# An antibody Fv against a DUF4326 domain-containing protein

An arginine sits in a target loop between a glycine and a tryptophan, offering both a positive charge to pair with and a long side chain to lie against. It belongs to a DUF4326 domain-containing protein, and the binder facing it is an antibody Fv. All structures and binding outcomes here are computed, and none is an experimental measurement.

Target sequence: MPERIQRRRTKGWRMPEGAIYVGRPTKWGNPYALDIYRTDYPEYADQPGEWRRMATSDFHGLVTGRWDRFDDIPDYPRDAITELRGHDLVCWCPLDQPCHADVLLELANA

Starting Fv: VH: QVQLQETGGGLVQPGASMKLSCKASGFTSSHDDTYWVRQRPGQGLEWVAWIIGSGILIDYNDKVKGRATITRDTSSNTAYLQMSSLTSEDTAVYYCARPEGPDEYWGQGTTVTVSS VL: DIVLTQTPLTLPVSPGQRATISCRASQSLTRLGKIRLQWYQQKPGQPPKLLVYWADNLESGVPARFSGSGSGTDFTLTIHPVEPEDFATYFCQQDKELPLTFGGGTKLEIK

Computed backbone of the complex, before any changes:
Amino acid sequence: MPERIQRRRTKGWRMPEGAIYVGRPTKWGNPYALDIYRTDYPEYADQPGEWRRMATSDFHGLVTGRWDRFDDIPDYPRDAITELRGHDLVCWCPLDQPCHADVLLELANA
Amino acid sequence: QVQLQETGGGLVQPGASMKLSCKASGFTSSHDDTYWVRQRPGQGLEWVAWIIGSGILIDYNDKVKGRATITRDTSSNTAYLQMSSLTSEDTAVYYCARPEGPDEYWGQGTTVTVSS
Amino acid sequence: DIVLTQTPLTLPVSPGQRATISCRASQSLTRLGKIRLQWYQQKPGQPPKLLVYWADNLESGVPARFSGSGSGTDFTLTIHPVEPEDFATYFCQQDKELPLTFGGGTKLEIK
């Protein structure tokens, strides 16, 4: 039962054994960075969950091939996602917010 | 070969509930998003609900929020739309739609008629 | 919510002529550098069929007589020459943001 784990800046927090960090700048990072949405959608500054929903949705389209007809999509190691199978995945996103790691968990353990 | 099939429509009384199914066959992935779109008699198209994968993201049209639930069983590649407190305004043909990679597929629709 | 306004409501044309259908959005449909506007065709008793995605990209299997164009808030679907099988209702649709919304439709009718 692999899970998403929130990385913390608190003193004493440690990466759990066997967990994989999937945030930027690793190859698993979401190329649709939240800064893009903060710039393009400043009207959601009081609703930051909307930016995370947009980034998660766009990431899902990228890794499921929805965007494959378009020339300028970010590169991503989709074929390597199976390397994440069985591992807890770590990112900075709060656990009550959507994250690209939720997409990776579902695809890797399918 | 790729096919979506809606079921669960029919005649229902006002105030009742319904559960529609959207079964996908011939798809290579069960983790794509699924949309429900409805069309009232003689009218245009209205988005109802959306789900990514097994529920990574879910959203609803405000007209059905609070009385609708979209779910997805990825093992059977079937999406469901439950709605309660039905009124005559819910009378429509209900379509499901979803991608398969870059391609988009629609079912033939199932008709829900809400009348006493 | 993004409102899509289609004109005209009904467009009578003869086969062989050009048909031009307009869709105006209440705000820009650009997201991540892409114009998130689709065109669908719907014949009676059938589900919608995707013709054009992201303003000007023709869906696989759609005849070249269909084309989409536009930018900002103003978009058009052009059919030339109109063929007998093209008489149907056409909808624009945006997927820039939720809720997804459709235009009210344009019925292409034989003149």

HC and LC mark the binder's heavy and light chains, and residues without a chain label are the target's. Numbering is sequential along each chain, with no antibody scheme applied. Each design is built on and compared with the baseline, the best design so far.

## The arginine loop and the CDR-L1 patch

Design 1. When it comes to HC D33Y and LC W54K, predicted binding gets far worse. HC D33 forms a salt bridge with target R66, whereas tyrosine only rests against it. LC W54 covers W67 and F70, whereas lysine reaches just F70. HC D32 picks up a bridge to R66, but HC P99 leaves that arginine and LC E59 loses its bridge to R69. Either swap could be costly.

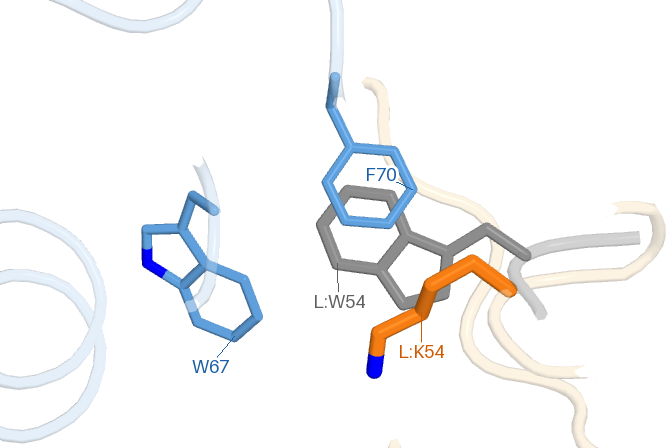
LC W54K beside target W67 and F70, with the old side chain gray, the new one orange and target residues blue. Only one of the repeated predictions is pictured each time, with dashes for its possible hydrogen bonds; the text follows the consensus of the predictions, so the two can differ.

Design 2. Due to HC G101D, LC T30V and LC L32S, the modelled interaction is badly undermined. HC G101 and LC T30 have little target contact to lose, but LC L32 nestles against Y32, Y37 and D58, a patch that the smaller serine only grazes. The HC D103 salt bridge to R69 also goes, along with hydrogen bonds from HC I58 to R53 and from LC R31 to M54.

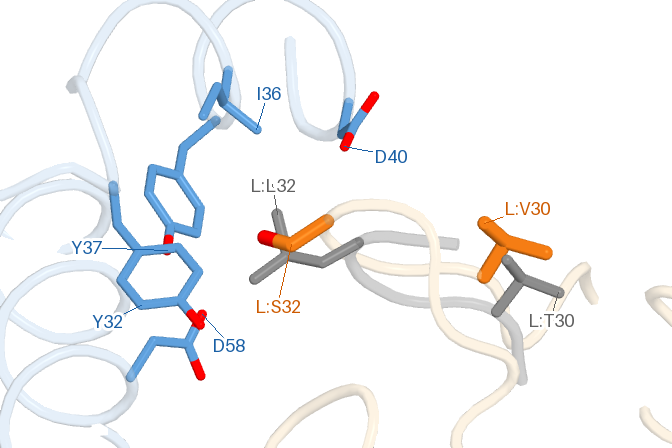
LC L32S and LC T30V with target Y32, I36, Y37, D40 and D58.

Design 3. So, HC G101S with HC D103T versus the baseline: the variant is predicted to bind more weakly. Serine gives up the glycine's faint contact with T64, G65 and R66. Threonine, being uncharged, cannot replace the aspartate's salt bridge to R69. That is the clearest contact change, though the effects of these CDR-H3 swaps cannot be separated.

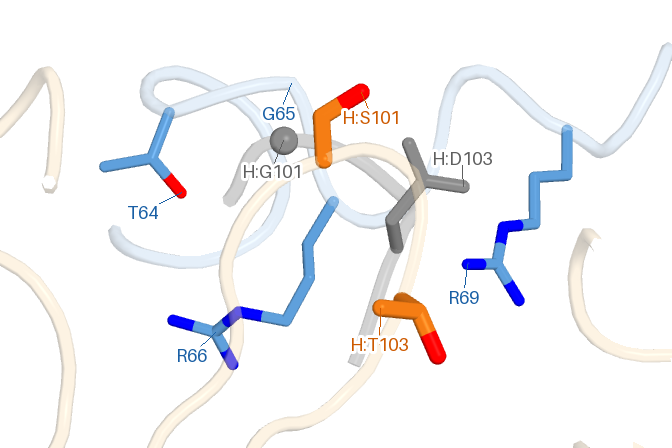
HC G101S and HC D103T with target T64, G65, R66 and R69.

Design 4. With HC I52L, HC G101E and LC S60D, computed binding gets much worse. The glutamate lies along G65 and R66 and pairs with R69, but HC D103 loses its own bridge to R69 and HC P102 its packing there. The new charge may simply displace an existing partner. In CDR-H2, leucine merely brushes S57 where isoleucine fits against S57 and H60. The LC swap removes only a marginal contact with R69.

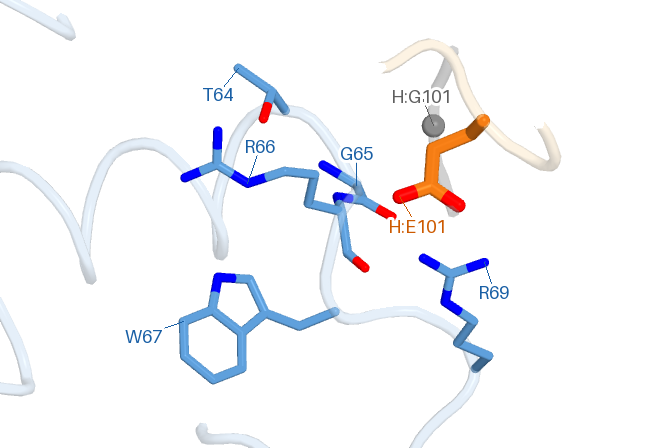
HC G101E with target T64, G65, R66, W67 and R69.

## CDR-H2 and CDR-L1 along the helices

Design 5. HC Y35N plus HC D59N, set against the baseline: the two designs are expected to bind about equally. HC position 35 has no lasting target contact with either side chain. At HC 59, the salt bridge to R53 becomes a hydrogen bond, which suggests that a neutral polar partner can serve this arginine. The swaps are not carried forward.

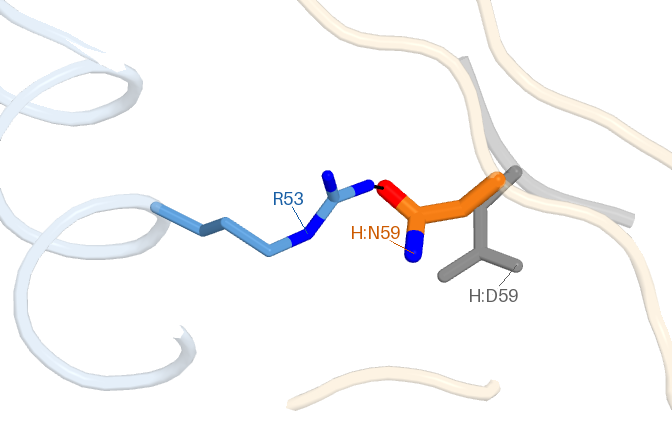
HC D59N beside target R53.

Design 6. Owing to HC G53A and HC I58F, the predicted interaction is severely weakened. In the baseline, the glycine skims H60 and E106, and the isoleucine's backbone hydrogen-bonds to R53. The variant cannot be placed reliably on the target, so there are no new contacts to explain the result. Added bulk might distort CDR-H2, but that is conjecture.

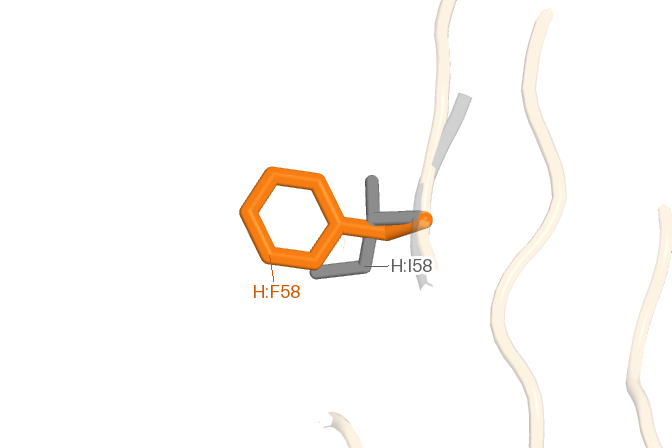
HC I58F, with no target residue near enough to be drawn.

Design 7. So, HC G53H, HC P102A and LC L32H versus the baseline: the variant binds far more weakly in the prediction. HC H53 gains packing and a hydrogen bond with E106. HC A102 stays against R69 but lacks the proline's backbone hydrogen bond. LC H32 contacts Y32, I36 and Y37 and hydrogen-bonds to Y37, while leaving D58. These mixed changes do not explain so large a drop.

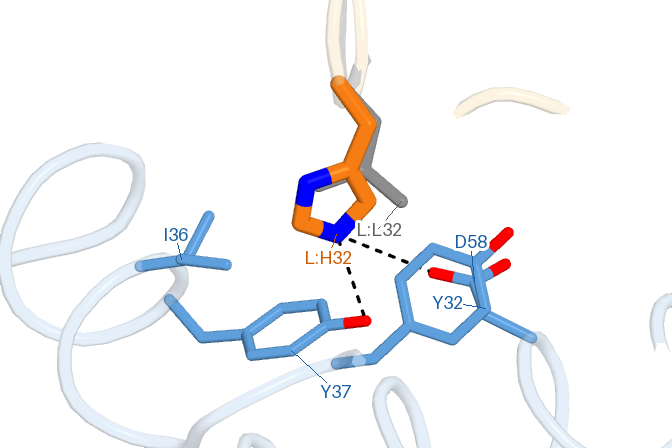
LC L32H with target Y32, I36, Y37 and D58.

Design 8. Now, when it comes to HC S54N, LC R31Y and LC K96L, modelled binding gets far worse. HC S54 ordinarily hydrogen-bonds to E106, and LC K96 leans on Y41. LC R31 lies against M54, hydrogen-bonds to its backbone and pairs with D58. Tyrosine cannot supply that positive charge, but without a trustworthy structure of the variant complex, the cause stays open.

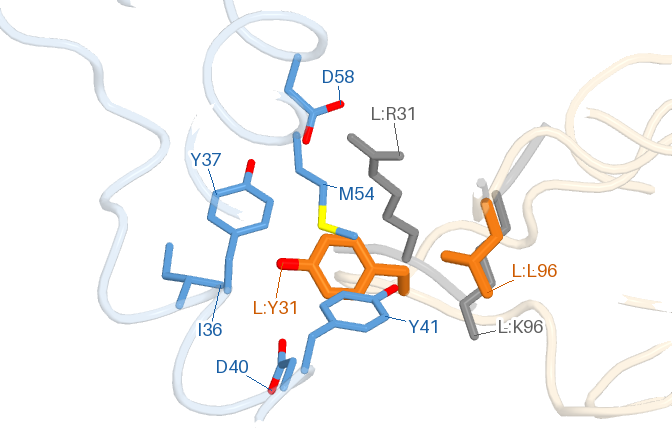
LC R31Y and LC K96L with target I36, Y37, D40, Y41, M54 and D58.

Design 9. Due to HC D59N and LC L32R, the computed interaction is strongly undermined. HC N59 again hydrogen-bonds to R53 in place of a salt bridge. LC R32 keeps the leucine's neighbours, adds I36 and forms a bridge to D58, so its contacts look favorable. Since HC D59N is tolerated in design 5, albeit with a different companion, suspicion falls on the arginine. Burying a charge against this largely hydrophobic patch may cost more than the bridge returns.

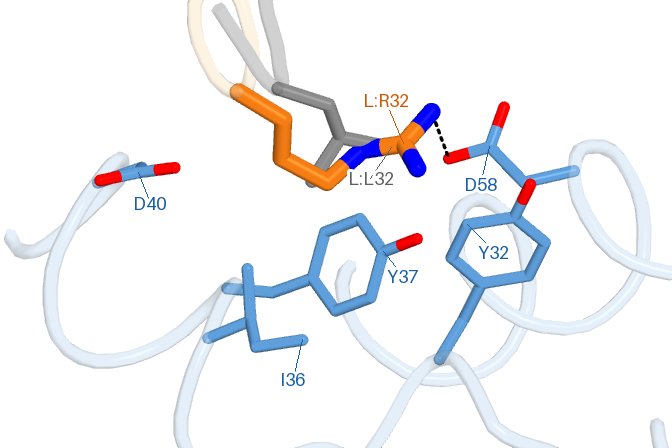
LC L32R with target Y32, I36, Y37, D40 and D58.

## The heavy chain around target R66

Design 10. HC D32N with HC P99Y, compared with the baseline: the variant is predicted to bind tighter. Proline in CDR-H3 only rests on R66, whereas tyrosine keeps that packing and adds a hydrogen bond. An aromatic ring with a hydroxyl is a natural partner for arginine's flat, polar tip. HC D33 now lies against R66 too, while HC N32, like the aspartate before it, just grazes H60 and T64. Neither swap is tested alone, and both enter the new baseline.

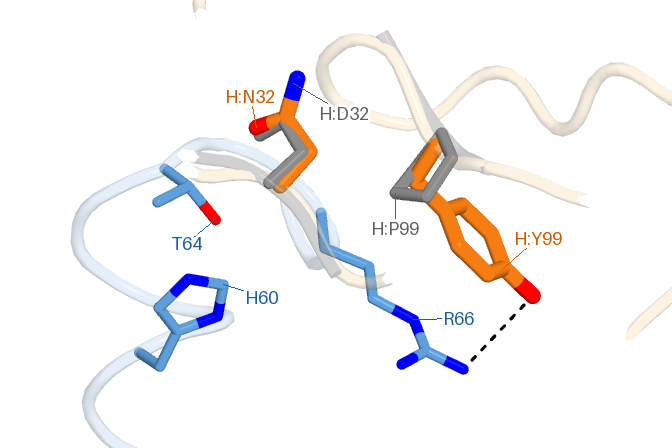
HC P99Y and HC D32N with target H60, T64 and R66.

## The surface around target S57 and D58

Design 11. As for HC S54R, HC L57Y and LC K34F, predicted binding gets much worse. In the baseline, the serine hydrogen-bonds to E106, the leucine sits among R53, T56, S57 and P98, and the lysine touches F70 and pairs with D72. Every replacement is bulkier, and phenylalanine removes a complementary charge. Crowding is plausible, but the variant's position on the target is too uncertain to confirm it.

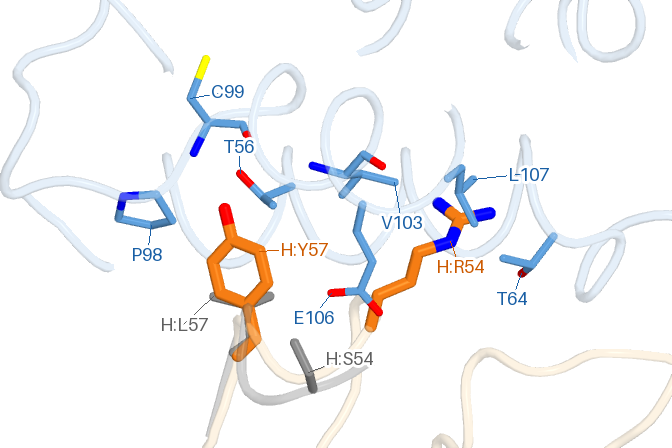
HC L57Y and HC S54R laid onto the earlier design's pose, with target T56, T64, P98, V103 and E106 among the residues drawn.

Design 12. Following HC I52H, LC R31N and LC E97Y, the modelled interaction is greatly weakened. HC I52 had been resting on H60, and LC E97 only brushing Y44. Asparagine has neither the reach nor the charge that LC R31 brings to M54 and D58. As in design 8, no dependable binding arrangement emerges, and the accompanying swaps prevent singling out the arginine.

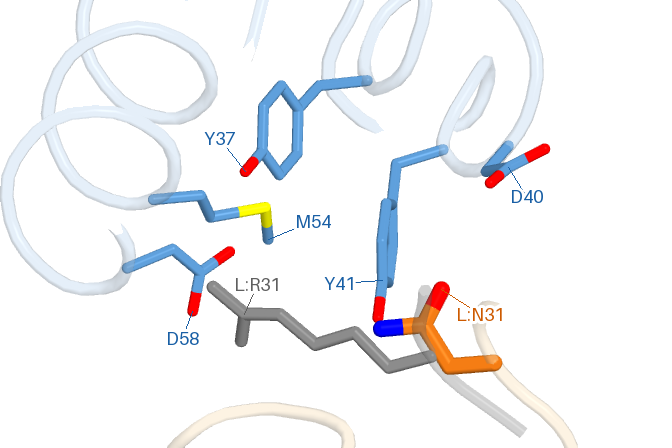
LC R31N laid onto the earlier design's pose, with target Y37, D40, Y41, M54 and D58.

Design 13. So, HC L57M and LC L32F versus the baseline: the variant is expected to bind far more weakly. Methionine preserves the leucine's contacts with R53, T56, S57 and P98. Phenylalanine settles on I36 and Y37, whereas LC L32 in this baseline sits on Y32 and D58. Elsewhere, LC Y53 gains packing with F70 and HC D33 loses it with R66. Both swaps stay hydrophobic, so shape may matter, though the contacts hardly account for the size of the loss.

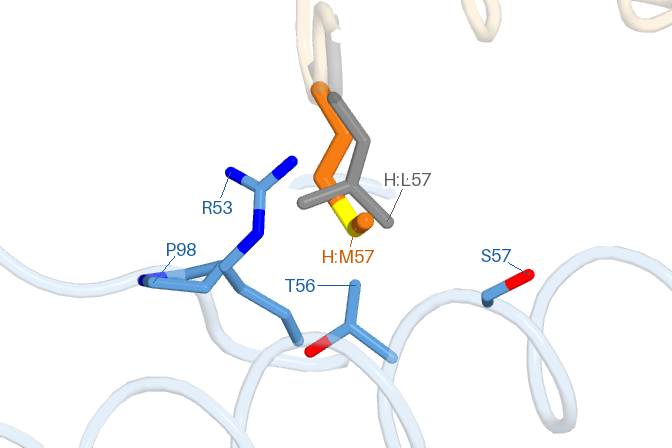
HC L57M with target R53, T56, S57 and P98.

## The target arginines and E106

Design 14. When it comes to HC D59Y and HC Y99D, computed binding gets worse. HC Y59 lies against R53 without the former salt bridge, while HC D99 stays against R66 and trades the tyrosine's hydrogen bond for a bridge. HC P102 gains a backbone hydrogen bond to R69, and LC Y53 replaces LC K34 against F70. However, HC D33 loses its R66 packing and LC R31 its hydrogen bond to M54. The new charge pair apparently does not offset the combined losses.

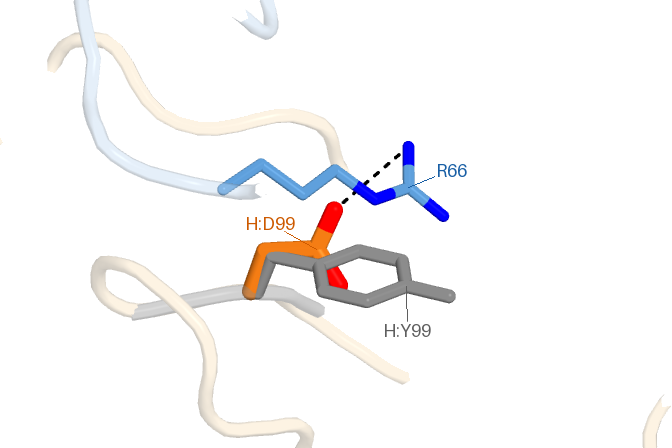
HC Y99D beside target R66.

Design 15. Due to HC H31R and HC D103T, the predicted interaction is heavily undermined. The CDR-H1 histidine hydrogen-bonds to E106, lies against E106, L107 and A110, and bonds to H60 through its backbone. Arginine retains only E106, now with a salt bridge. HC T103 lets go of R69, and HC D33 loses its packing with R66. The result echoes design 3, which also breaks the HC D103 bridge alongside another swap.

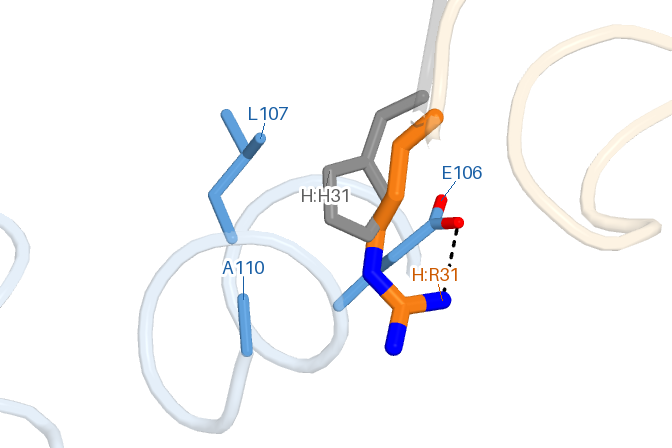
HC H31R with target E106, L107 and A110.

Design 16. HC H31T, HC D33E and LC E97T, set against the baseline: the variant is predicted to bind tighter. HC T31 keeps the backbone hydrogen bond to H60 and the packing on E106, suggesting that the histidine's other contacts are dispensable here. The longer HC E33 maintains the bridge to R66 without the aspartate's packing. LC T97 grazes Y41 as well as Y44.

LC L32 gains I36 and a backbone hydrogen bond to D40 while leaving D58. Less favorably, LC K34 comes off F70 and LC R36 sits near the like-charged R66. No single swap can take the credit, and all three are kept.

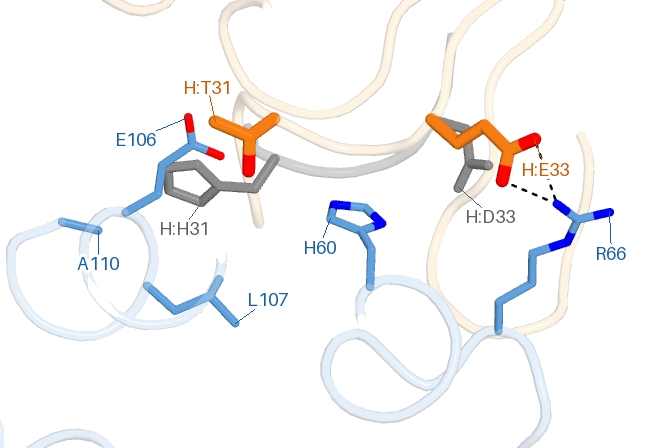
HC H31T and HC D33E with target H60, R66, E106, L107 and A110.

## The whole interface

Design 16 is the best overall, with a confidently modelled interface and far better predicted binding than the starting Fv. It carries HC H31T, HC D32N, HC D33E, HC P99Y and LC E97T.

Final Fv: VH: QVQLQETGGGLVQPGASMKLSCKASGFTSSTNETYWVRQRPGQGLEWVAWIIGSGILIDYNDKVKGRATITRDTSSNTAYLQMSSLTSEDTAVYYCARYEGPDEYWGQGTTVTVSS VL: DIVLTQTPLTLPVSPGQRATISCRASQSLTRLGKIRLQWYQQKPGQPPKLLVYWADNLESGVPARFSGSGSGTDFTLTIHPVEPEDFATYFCQQDKTLPLTFGGGTKLEIK

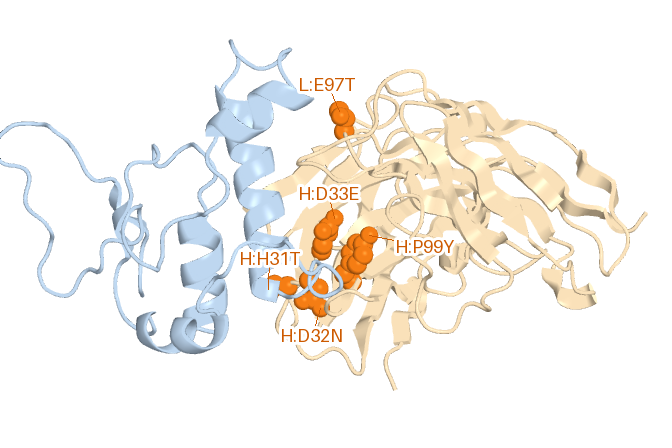
The whole final complex, with the target pale blue, the binder pale orange and side chains that differ from the start as orange spheres.

Because the swaps come in groups, preferences at single positions are inferences. At the target's arginine loop, the predictions favor acids backed by aromatics: HC E33, LC D95 and HC Y99 around R66, HC D103 and LC E59 at R69, LC Y53 against R69 and F70, and LC W54 over W67 and F70.

Along the helices, they favor aliphatic side chains at HC 52, HC 56 and HC 57, small residues at HC 53 and HC 54 near E106, and an HC 31 that keeps its backbone bond to H60. Aspartate or asparagine at HC 59 suits R53. In CDR-L1, they favor positive LC R31 and LC K34 opposite D58 and D72, with leucine at LC 32 on the tyrosine patch.

The predictions argue against adding bulk to CDR-H2 and against replacing LC R31, LC L32, HC G101 or HC D103, since every design that does so fares worse. They favor preserving the existing fit over adding a salt bridge at its expense.